Antibody variants against a DUF6314 domain-containing protein

The antibody Fv covers a surface made almost entirely of β-strands on its target, a DUF6314 domain-containing protein from Alphaproteobacteria. The patch mixes charged side chains with threonines, histidines and small nonpolar residues. All structures and outcomes described here come from computation, not measurement.

Target sequence: MRLAEFEGRWRIDREIDDHLTGQKGRFEGAALFAPVADGLLYSENGVLSLGGQEMRAERRYLWRESGQGAQLLFADGRPFHFVDLTIPQPEASHDCPPDWYEVAYDFTAWPNWHATWHVTGPRKDYTMVSAFSRAGPLPK

Starting antibody: VH: QVQLVQSGAEVKKPGASVKVSCKAFGYTFTIHYIHWVRQAPGQGLEWVGWIFPGFGLTRYAQKFQGRVTMTRDTSISTAYMELSRLRSDDTAVYYCAREASVSSSELDSWGQGTMVTVSS VL: DIQMTQSPSSVSASVGDRVTIACQASQYVSDNLNWYQQRPGKAPQLLIYKASSLASGVPSRFSGSGSGTDFTLTINSLQPEDFATYYCQQSNNYPWTFGGGTKLEIK

Predicted structure:
């Protein structure tokens, strides 16, 4: 698949399992892939429910077009990981000492897709599953 | 339509190992925890541990740490539990069970069970 | 480890009766409490999750209540197919632990 196919609005349902605290959480929100010069700017916002509390949460990444896929960058331009869009279920990792990030994508039920994360470190050990579904076209 | 199908009964001698399989049908294998729970004859249920097939992550109950190994083969949607240095009090039916979602904890589908008998 | 205590350990009742099974956790488990039904020779089946939510396909004569440490499973208008052993299970802390079971026999 190609990066341009991600463009537009998405609904997110994210499930969270923190293995260190035993707490489970959920994030419900929306994401937007908006065109920029060399890719798509990913932005998400929504409500995180954890431990009986709700809070607003936001994230932004650049999905830069790069060969057969996308190079993800943090908002400040630091490299994150690469997603090979020629593979239906690409995997990647990111070394952010002292922490380690693993991600697995699944595009086999497009336009529904999900990303699964495992994050581990001296004070982290959690699994997340983010499910994406189409929400609508870009706002004017 | 969710179904877990386990391997057949095993008879083992003390000191041996056993490996039980659990094949999953009807759902995305890689995004649901698989738990292993055992039941000795005439007894209640005991949690052994879980595997998360997407990354092969495991957690074991402390009493099994060092004797149990849980693995999977995602190409055939199959989870495995291996228990080593068997003793007579490991005689039990071993169940695999699926956790409903990462954000919830109920075991909503169970395999049929595998009887493991350890006798001299 | 969290100890799960069920009472009674067994009960005999007639078809049509109301049966109540208690489950007590040794520590606070919020609503992270599930109930399973196990018929003789069969695997357990999910009955109730999150203390009070009915699993898919479970008849409405089953209900769960409670929070914290004290939980109850109720069967209204007992049917012959309800002959089984019932287990509570906490999922708040590792290791996950089950109650000792309540065997329900039909008179």
């Amino acid at each position: 698949m190609r990066l341009a196919e991600f463009e537009g609005r998405w609904r997110i349902d994210r499930e969270i399992d923190d293995h260190l605290t035993g707490q489970k959480g959920r994030f419900e929100g929306a994401a937007l892939f908006a065109p920029v010069a060399d890719g798509l700017l990913y932005s998400e916002n929504g409500v995180l429910s954890l431990g009986g509390q709700e809070m607003r949460a936001e994230r932004r990444y650049l999905w830069r077009e790069s060969g057969q896929g996308a190079q993800l960058l943090f908002a400040d331009g630091r490299p994150f990981h690469f997603v090979d869009l020629t593979i239906p279920q690409p995997e990647a990792s990111h070394d952010c000492p002292p922490d380690w990030y693993e991600v697995a994508y699944d595009f086999t039920a497009w336009p529904n897709w999900h990303a699964t994360w495992h994050v581990t470190g001296p004070r982290k050990d959690y699994t997340m599953v983010s499910a994406f579904s189409r929400a609508g076209p870009l706002p004017k | 339509q969710v179904q877990l199908v386990q391997s057949g009964a095993e008879v083992k001698k003390p000191g041996a190992s056993v490996k039980v399989s659990c094949k999953a049908f009807g759902y995305t294998f890689t995004i649901h925890y698989i738990h292993w729970v055992r039941q000795a004859p005439g007894q209640g249920l005991e949690w052994v541990g879980w595997i998360f097939p997407g990354f092969g992550l495991t957690r074991y109950a402390q009493k099994f740490q060092g004797r149990v190994t849980m693995t999977r083969d995602t190409s055939i949607s199959t989870a495995y539990m291996e228990l080593s240095r068997l003793r007579s009090d490991d005689t039990a039916v071993y169940y695999c069970a699926r956790e409903a979602s990462v954000s919830s904890s109920e075991l909503d589908s169970w395999g049929q069970g595998t009887m493991v008998t350890v006798s001299s | 480890d969290i100890q799960m205590t069920q009472s009674p350990s067994s009960v005999s009742a007639s078809v049509g009766d109301r049966v109540t099974i208690a489950c007590q956790a040794s520590q606070y488990v919020s609503d992270n409490l599930n109930w399973y039904q196990q018929r003789p020779g069969k695997a357990p089946q999910l009955l109730i999750y999150k203390a009070s939510s009915l699993a898919s396909g479970v008849p409405s004569r089953f209900s769960g209540s409670g929070s914290g440490t004290d939980f109850t499973l109720t069967i209204n208008s007992l049917q012959p197919e309800d002959f089984a052993t019932y287990y509570c299970q906490q999922s708040n802390n590792y290791p996950w632990t089950f109650g000792g079971g309540t065997k329900l026999e039909i008179k």

Antibody residues are marked HC (heavy chain) or LC (light chain) and numbered sequentially along each chain; unmarked residues belong to the target. Each design is built on and compared with the reference, the best design so far, initially the starting antibody.

The first design carries HC Ser104Ile in CDR-H3, where the serine only grazes Lys24. Predicted affinity is lower, and the swap is dropped. No reliable pose emerges, but a branched hydrocarbon may be a poor neighbor for the charged lysine.

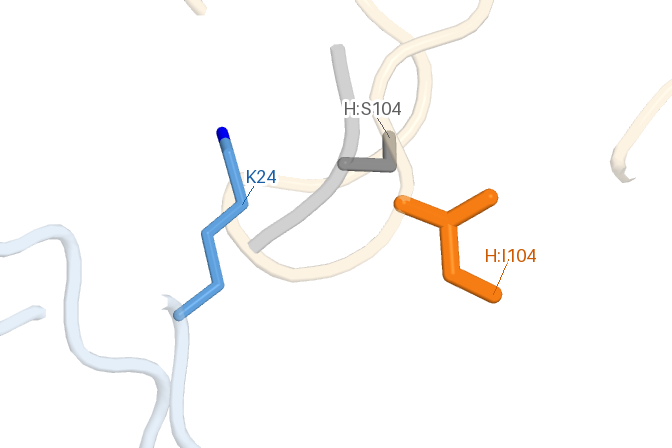
HC Ser104Ile near Lys24, with the old side chain gray, the new one orange and target residues blue. In every panel, a dashed line is a polar contact in that particular model; the text counts only contacts that most of the models share.

HC Ser104Asp puts a negative charge at the same position beside Lys24. This swap is disfavored by the calculation and gives no dependable pose. Aspartate could in principle pair with lysine, so the two results together suggest that the loop prefers a small, neutral residue here.

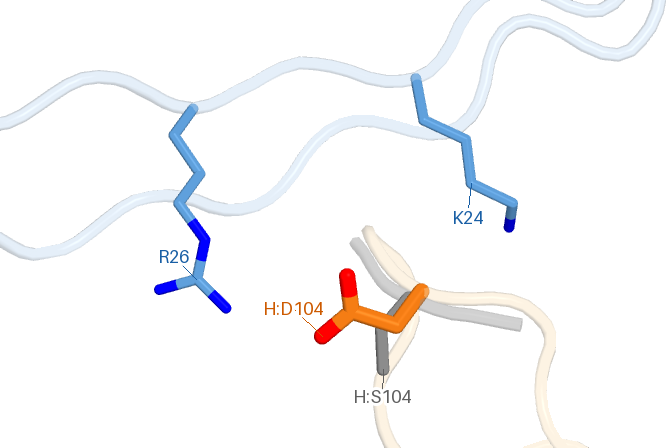
HC Ser104Asp with target Lys24 and Arg26.

In CDR-H1, HC Thr28Val replaces a threonine in marginal contact with His114. Predicted affinity decreases, and the binding geometry is uncertain. Valine has nearly the shape of threonine but lacks its hydroxyl, which hints that this polar group is useful.

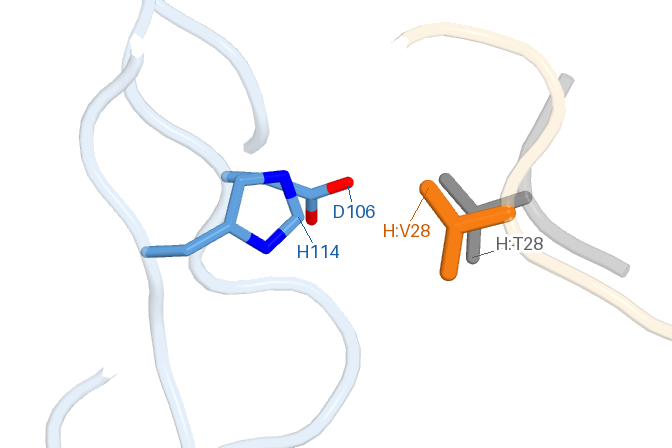
HC Thr28Val with target Asp106 and His114.

HC Phe55Glu changes a CDR-H2 ring that lies across Glu102, Val103 and Ala104 on one strand and Thr116, Trp117 and His118 on another. Predicted affinity is far lower. The variant cannot be placed with confidence, but glutamate probably gives up the ring's broad packing while bringing a like charge toward Glu102.

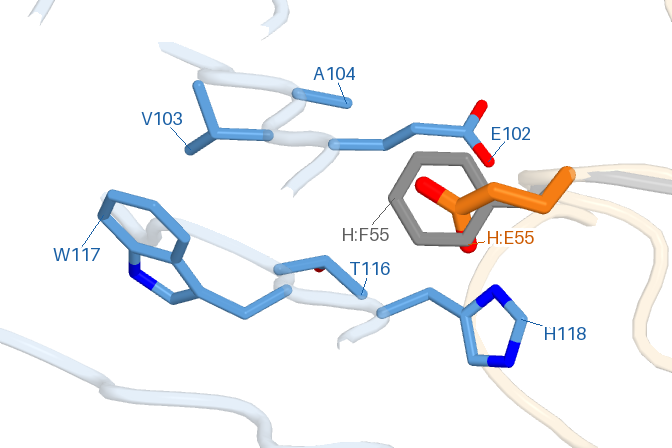
HC Phe55Glu overlaid on the reference pose, with target Glu102, Val103, Ala104, Thr116, Trp117 and His118.

The next design combines HC Val102Phe/Ser103Leu with LC Val29Ile/Ser53Asn. In CDR-H3, HC Val102 nestles against Glu15, Ile16, Asp17 and Val129, and its backbone hydrogen-bonds to Glu15 and Lys24. HC Ser103 rests on Glu15, while neither LC residue touches the target consistently. The calculation strongly disfavors the combination and finds no trustworthy pose. Two larger side chains may crowd the strand around Glu15, although no single swap can be blamed.

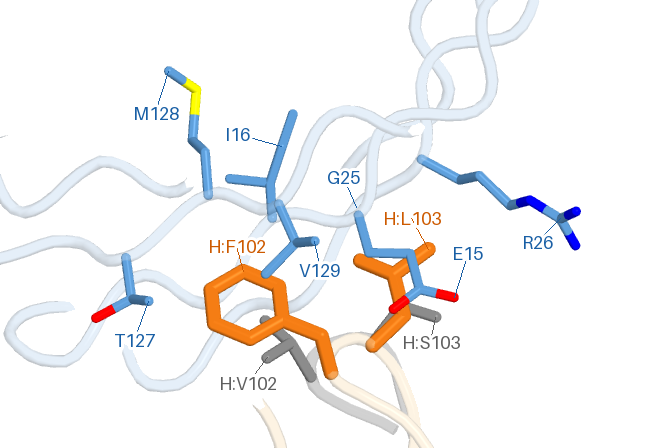
HC Val102Phe/Ser103Leu overlaid on the reference pose, near target Glu15, Ile16, Arg26 and Val129.

HC Ser105Arg lengthens a CDR-H3 residue that just brushes Lys24. Predicted affinity increases, and this design becomes the reference. The arginine lies against Lys24 and hydrogen-bonds to the backbone of Gly22, and a close approach between the like charges of HC Glu99 and target Asp17 disappears. The gain plausibly comes from reach, since arginine offers a long stem for packing and hydrogen-bond donors at its tip.

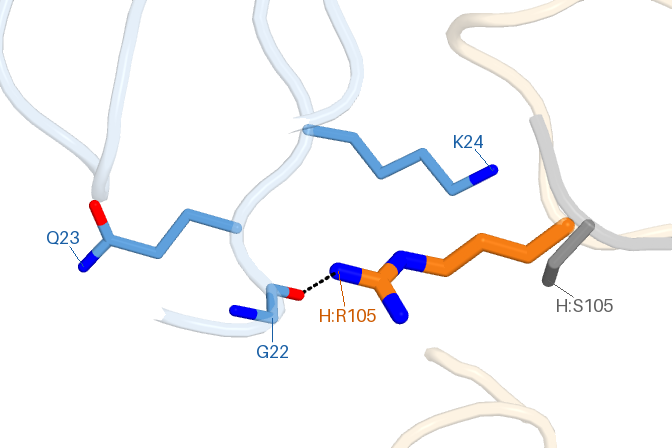
HC Ser105Arg with target Gly22, Gln23 and Lys24.

HC Ile31Arg/Leu57Val/Arg105Ser is then paired with LC Ser30Asp. In the reference, HC Ile31 of CDR-H1 touches His114 and Val129, HC Leu57 of CDR-H2 leans on His118, and HC Arg105 engages Gly22 and Lys24; LC Ser30 has no lasting contact. Predicted affinity decreases sharply, with no well-defined pose. Undoing the arginine swap probably contributes, and the other HC swaps may cost packing, but their effects cannot be separated.

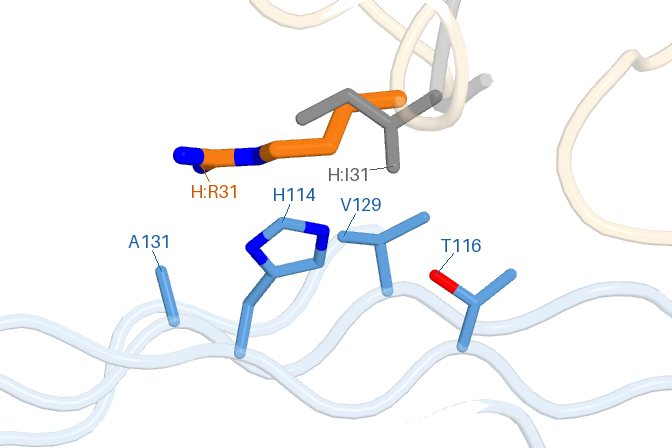
HC Ile31Arg with target His114, Thr116, Val129 and Ala131.

HC Arg105Tyr places an aromatic ring at the position that contacts Gly22 and Lys24. The design is strongly disfavored by the calculation, and its contacts are unresolved. With both serine and tyrosine ranking below arginine, size alone seems insufficient; flexible reach and positive charge may both matter.

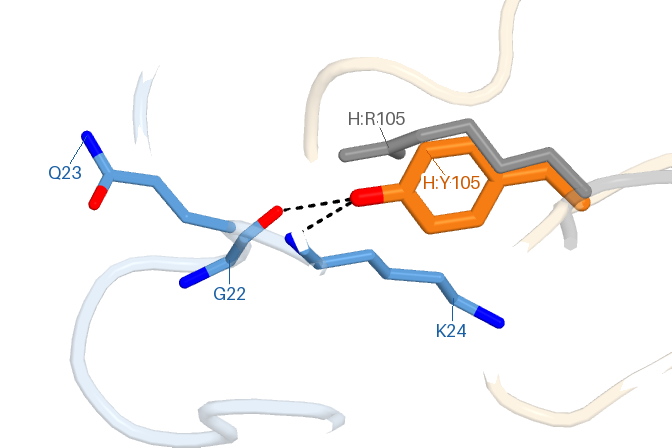
HC Arg105Tyr with target Gly22, Gln23 and Lys24.

HC Val102Tyr alters only the valine seated among Glu15, Ile16, Asp17 and Val129. Predicted affinity is much lower. No convincing pose is obtained, but the likely explanation is that a space suited to valine cannot hold a phenol ring without displacing the loop and its backbone hydrogen bonds.

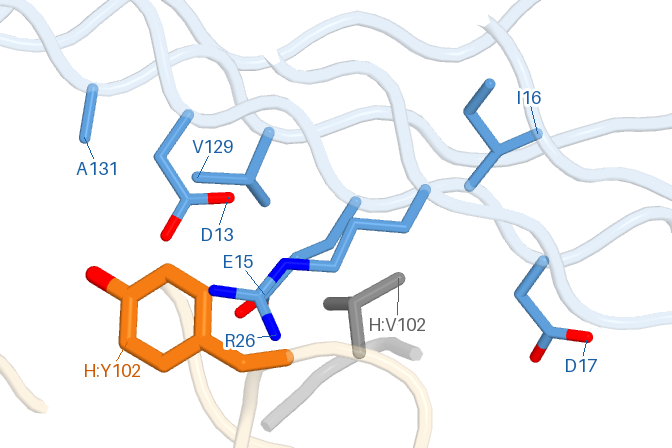
HC Val102Tyr overlaid on the reference pose, near target Glu15, Ile16, Asp17 and Val129.

HC Thr28Gly removes a side chain that now lightly touches Asp106 and His114. A large decrease in predicted affinity follows, and the complex is poorly defined. Such faint contacts do not explain the loss. Glycine and valine both lack the hydroxyl, and glycine also adds flexibility, so threonine may help hold CDR-H1 in shape.

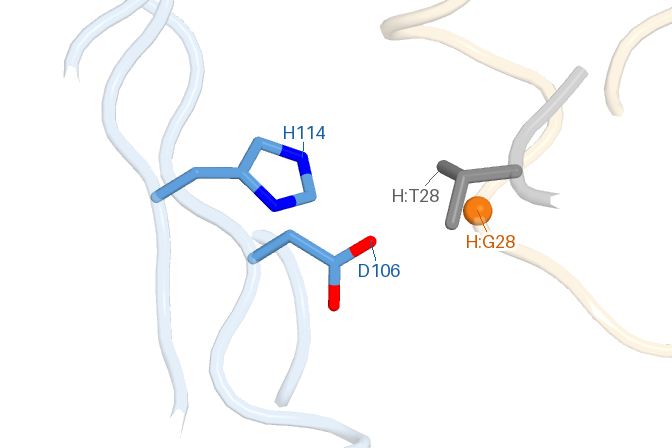
HC Thr28Gly with target Asp106 and His114.

In CDR-H2, HC Phe52Glu replaces a ring that covers Thr116 and Thr127. The calculation disfavors it by a wide margin, leaving the new contacts unknown. As at HC position 55, a carboxylate is probably a poor substitute for a flat nonpolar surface, since it is costly to bury without a positive partner.

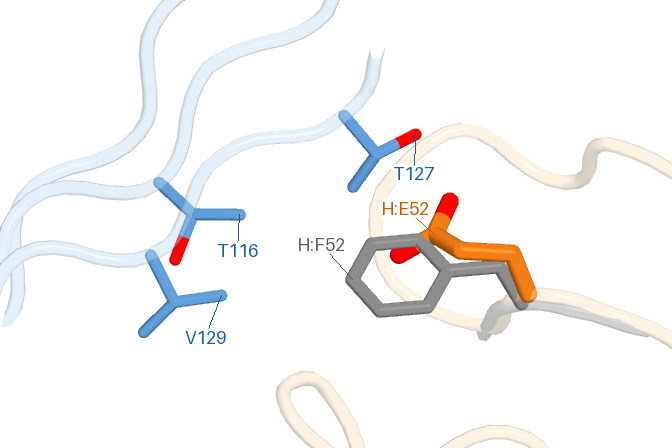
HC Phe52Glu overlaid on the reference pose, with target Thr116, Thr127 and Val129.

HC Phe52Tyr/Val102Ile/Ser103Asp/Ser104Ile changes that same ring and a stretch of CDR-H3. HC Val102 and HC Ser103 both sit against Glu15, and in this reference the backbone of HC Ser104 hydrogen-bonds to Lys24. Predicted affinity is far lower, and no reliable pose results. The aspartate may repel Glu15, and HC Ser104Ile is already disfavored alone in the starting antibody. The two conservative swaps cannot be judged from this combination.

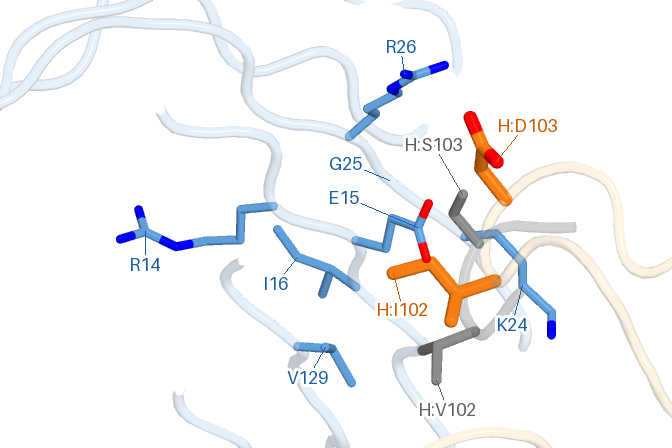
HC Val102Ile/Ser103Asp overlaid on the reference pose, near target Glu15, Ile16, Lys24 and Val129.

HC Gly54Leu adds a side chain at a CDR-H2 position with no persistent target contact. Predicted affinity is higher, and the swap joins HC Ser105Arg in the reference. The leucine settles onto Ala104 and Thr116, and HC Ile31 also comes to touch Thr116. Leucine probably extends the nonpolar patch formed by HC Phe52 and HC Phe55, covering the methyl groups of these small target residues.

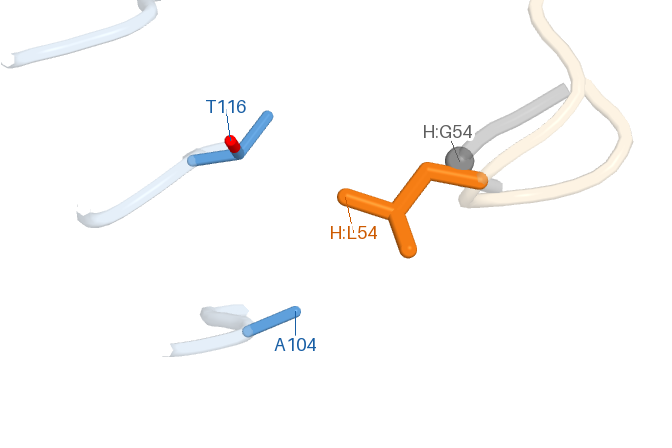
HC Gly54Leu with target Ala104 and Thr116.

Another design combines HC Leu57His/Glu99Gln with LC Ser53Asn/Ala55Gln. HC Leu57 rests against His118, HC Glu99 in CDR-H3 forms a salt bridge with Lys24, and the two LC residues, both in CDR-L2, make no regular contact. The combination is favored by the calculation and becomes the reference.

HC His57 keeps the packing against His118 and adds a hydrogen bond to Thr127. HC Gln99 gives up the salt bridge and only skims Asp17, while the new LC residues still lack stable contacts. Elsewhere, HC Arg105 gains a salt bridge with Asp17, HC Arg59 bonds to the backbone of His19, and HC Phe55 regains contact with Ala104. HC Ile31 leaves Thr116, and the backbones of HC Val102 and HC Ser104 lose their hydrogen bonds to Lys24. The histidine's extra bond may help, and removing a negative charge may let HC Arg105 pair with Asp17, but none of the four swaps is tested alone.

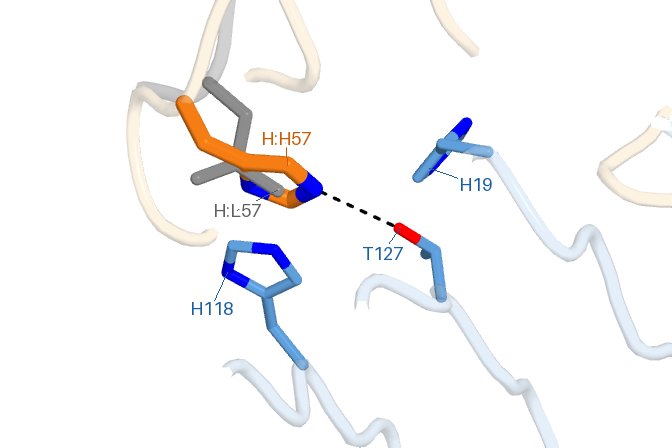
HC Leu57His with target His19, His118 and Thr127.

This design is the best of the series, with far higher predicted affinity than the starting antibody and a confidently modelled interface. It carries HC Gly54Leu/Leu57His/Glu99Gln/Ser105Arg and LC Ser53Asn/Ala55Gln.

Final antibody: VH: QVQLVQSGAEVKKPGASVKVSCKAFGYTFTIHYIHWVRQAPGQGLEWVGWIFPLFGHTRYAQKFQGRVTMTRDTSISTAYMELSRLRSDDTAVYYCARQASVSSRELDSWGQGTMVTVSS VL: DIQMTQSPSSVSASVGDRVTIACQASQYVSDNLNWYQQRPGKAPQLLIYKASNLQSGVPSRFSGSGSGTDFTLTINSLQPEDFATYYCQQSNNYPWTFGGGTKLEIK

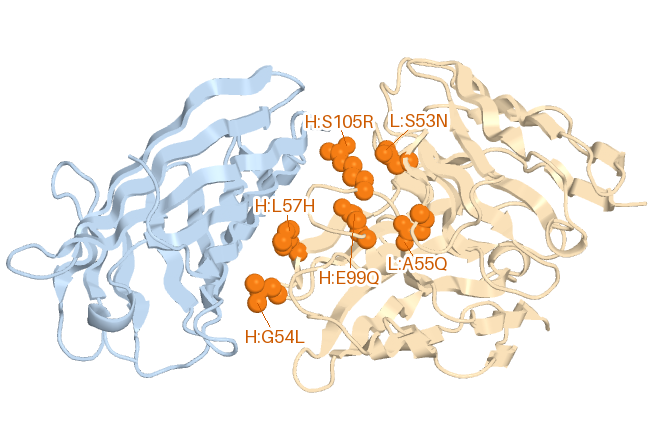
The whole final complex, with the target pale blue, the antibody pale orange and side chains that differ from the start as orange spheres.

Against this target, the predictions favor an interface carried mainly by the heavy chain. Over Ala104, Thr116, His118 and Thr127, they favor broad nonpolar coverage from CDR-H2, with phenylalanines at HC 52 and 55 and leucine at HC 54. Along Glu15 to Lys24, they favor a compact valine at HC 102, a small neutral residue at HC 104 and a long, positive hydrogen-bond donor at HC 105. Histidine at HC 57 and glutamine at HC 99 are supported only as part of a combination. In the final model, HC Ser101 and HC Ser103 bond to Glu15, while HC Tyr33, HC Trp50, HC Arg59 and LC Tyr94 surround the target's loop residue His19, though none is varied alone.

The predictions disfavor glutamate in place of either CDR-H2 phenylalanine, tyrosine at HC 102 or 105, and isoleucine or aspartate at HC 104. They also favor keeping HC Thr28, whose slight contact with the target does not make it safe to replace.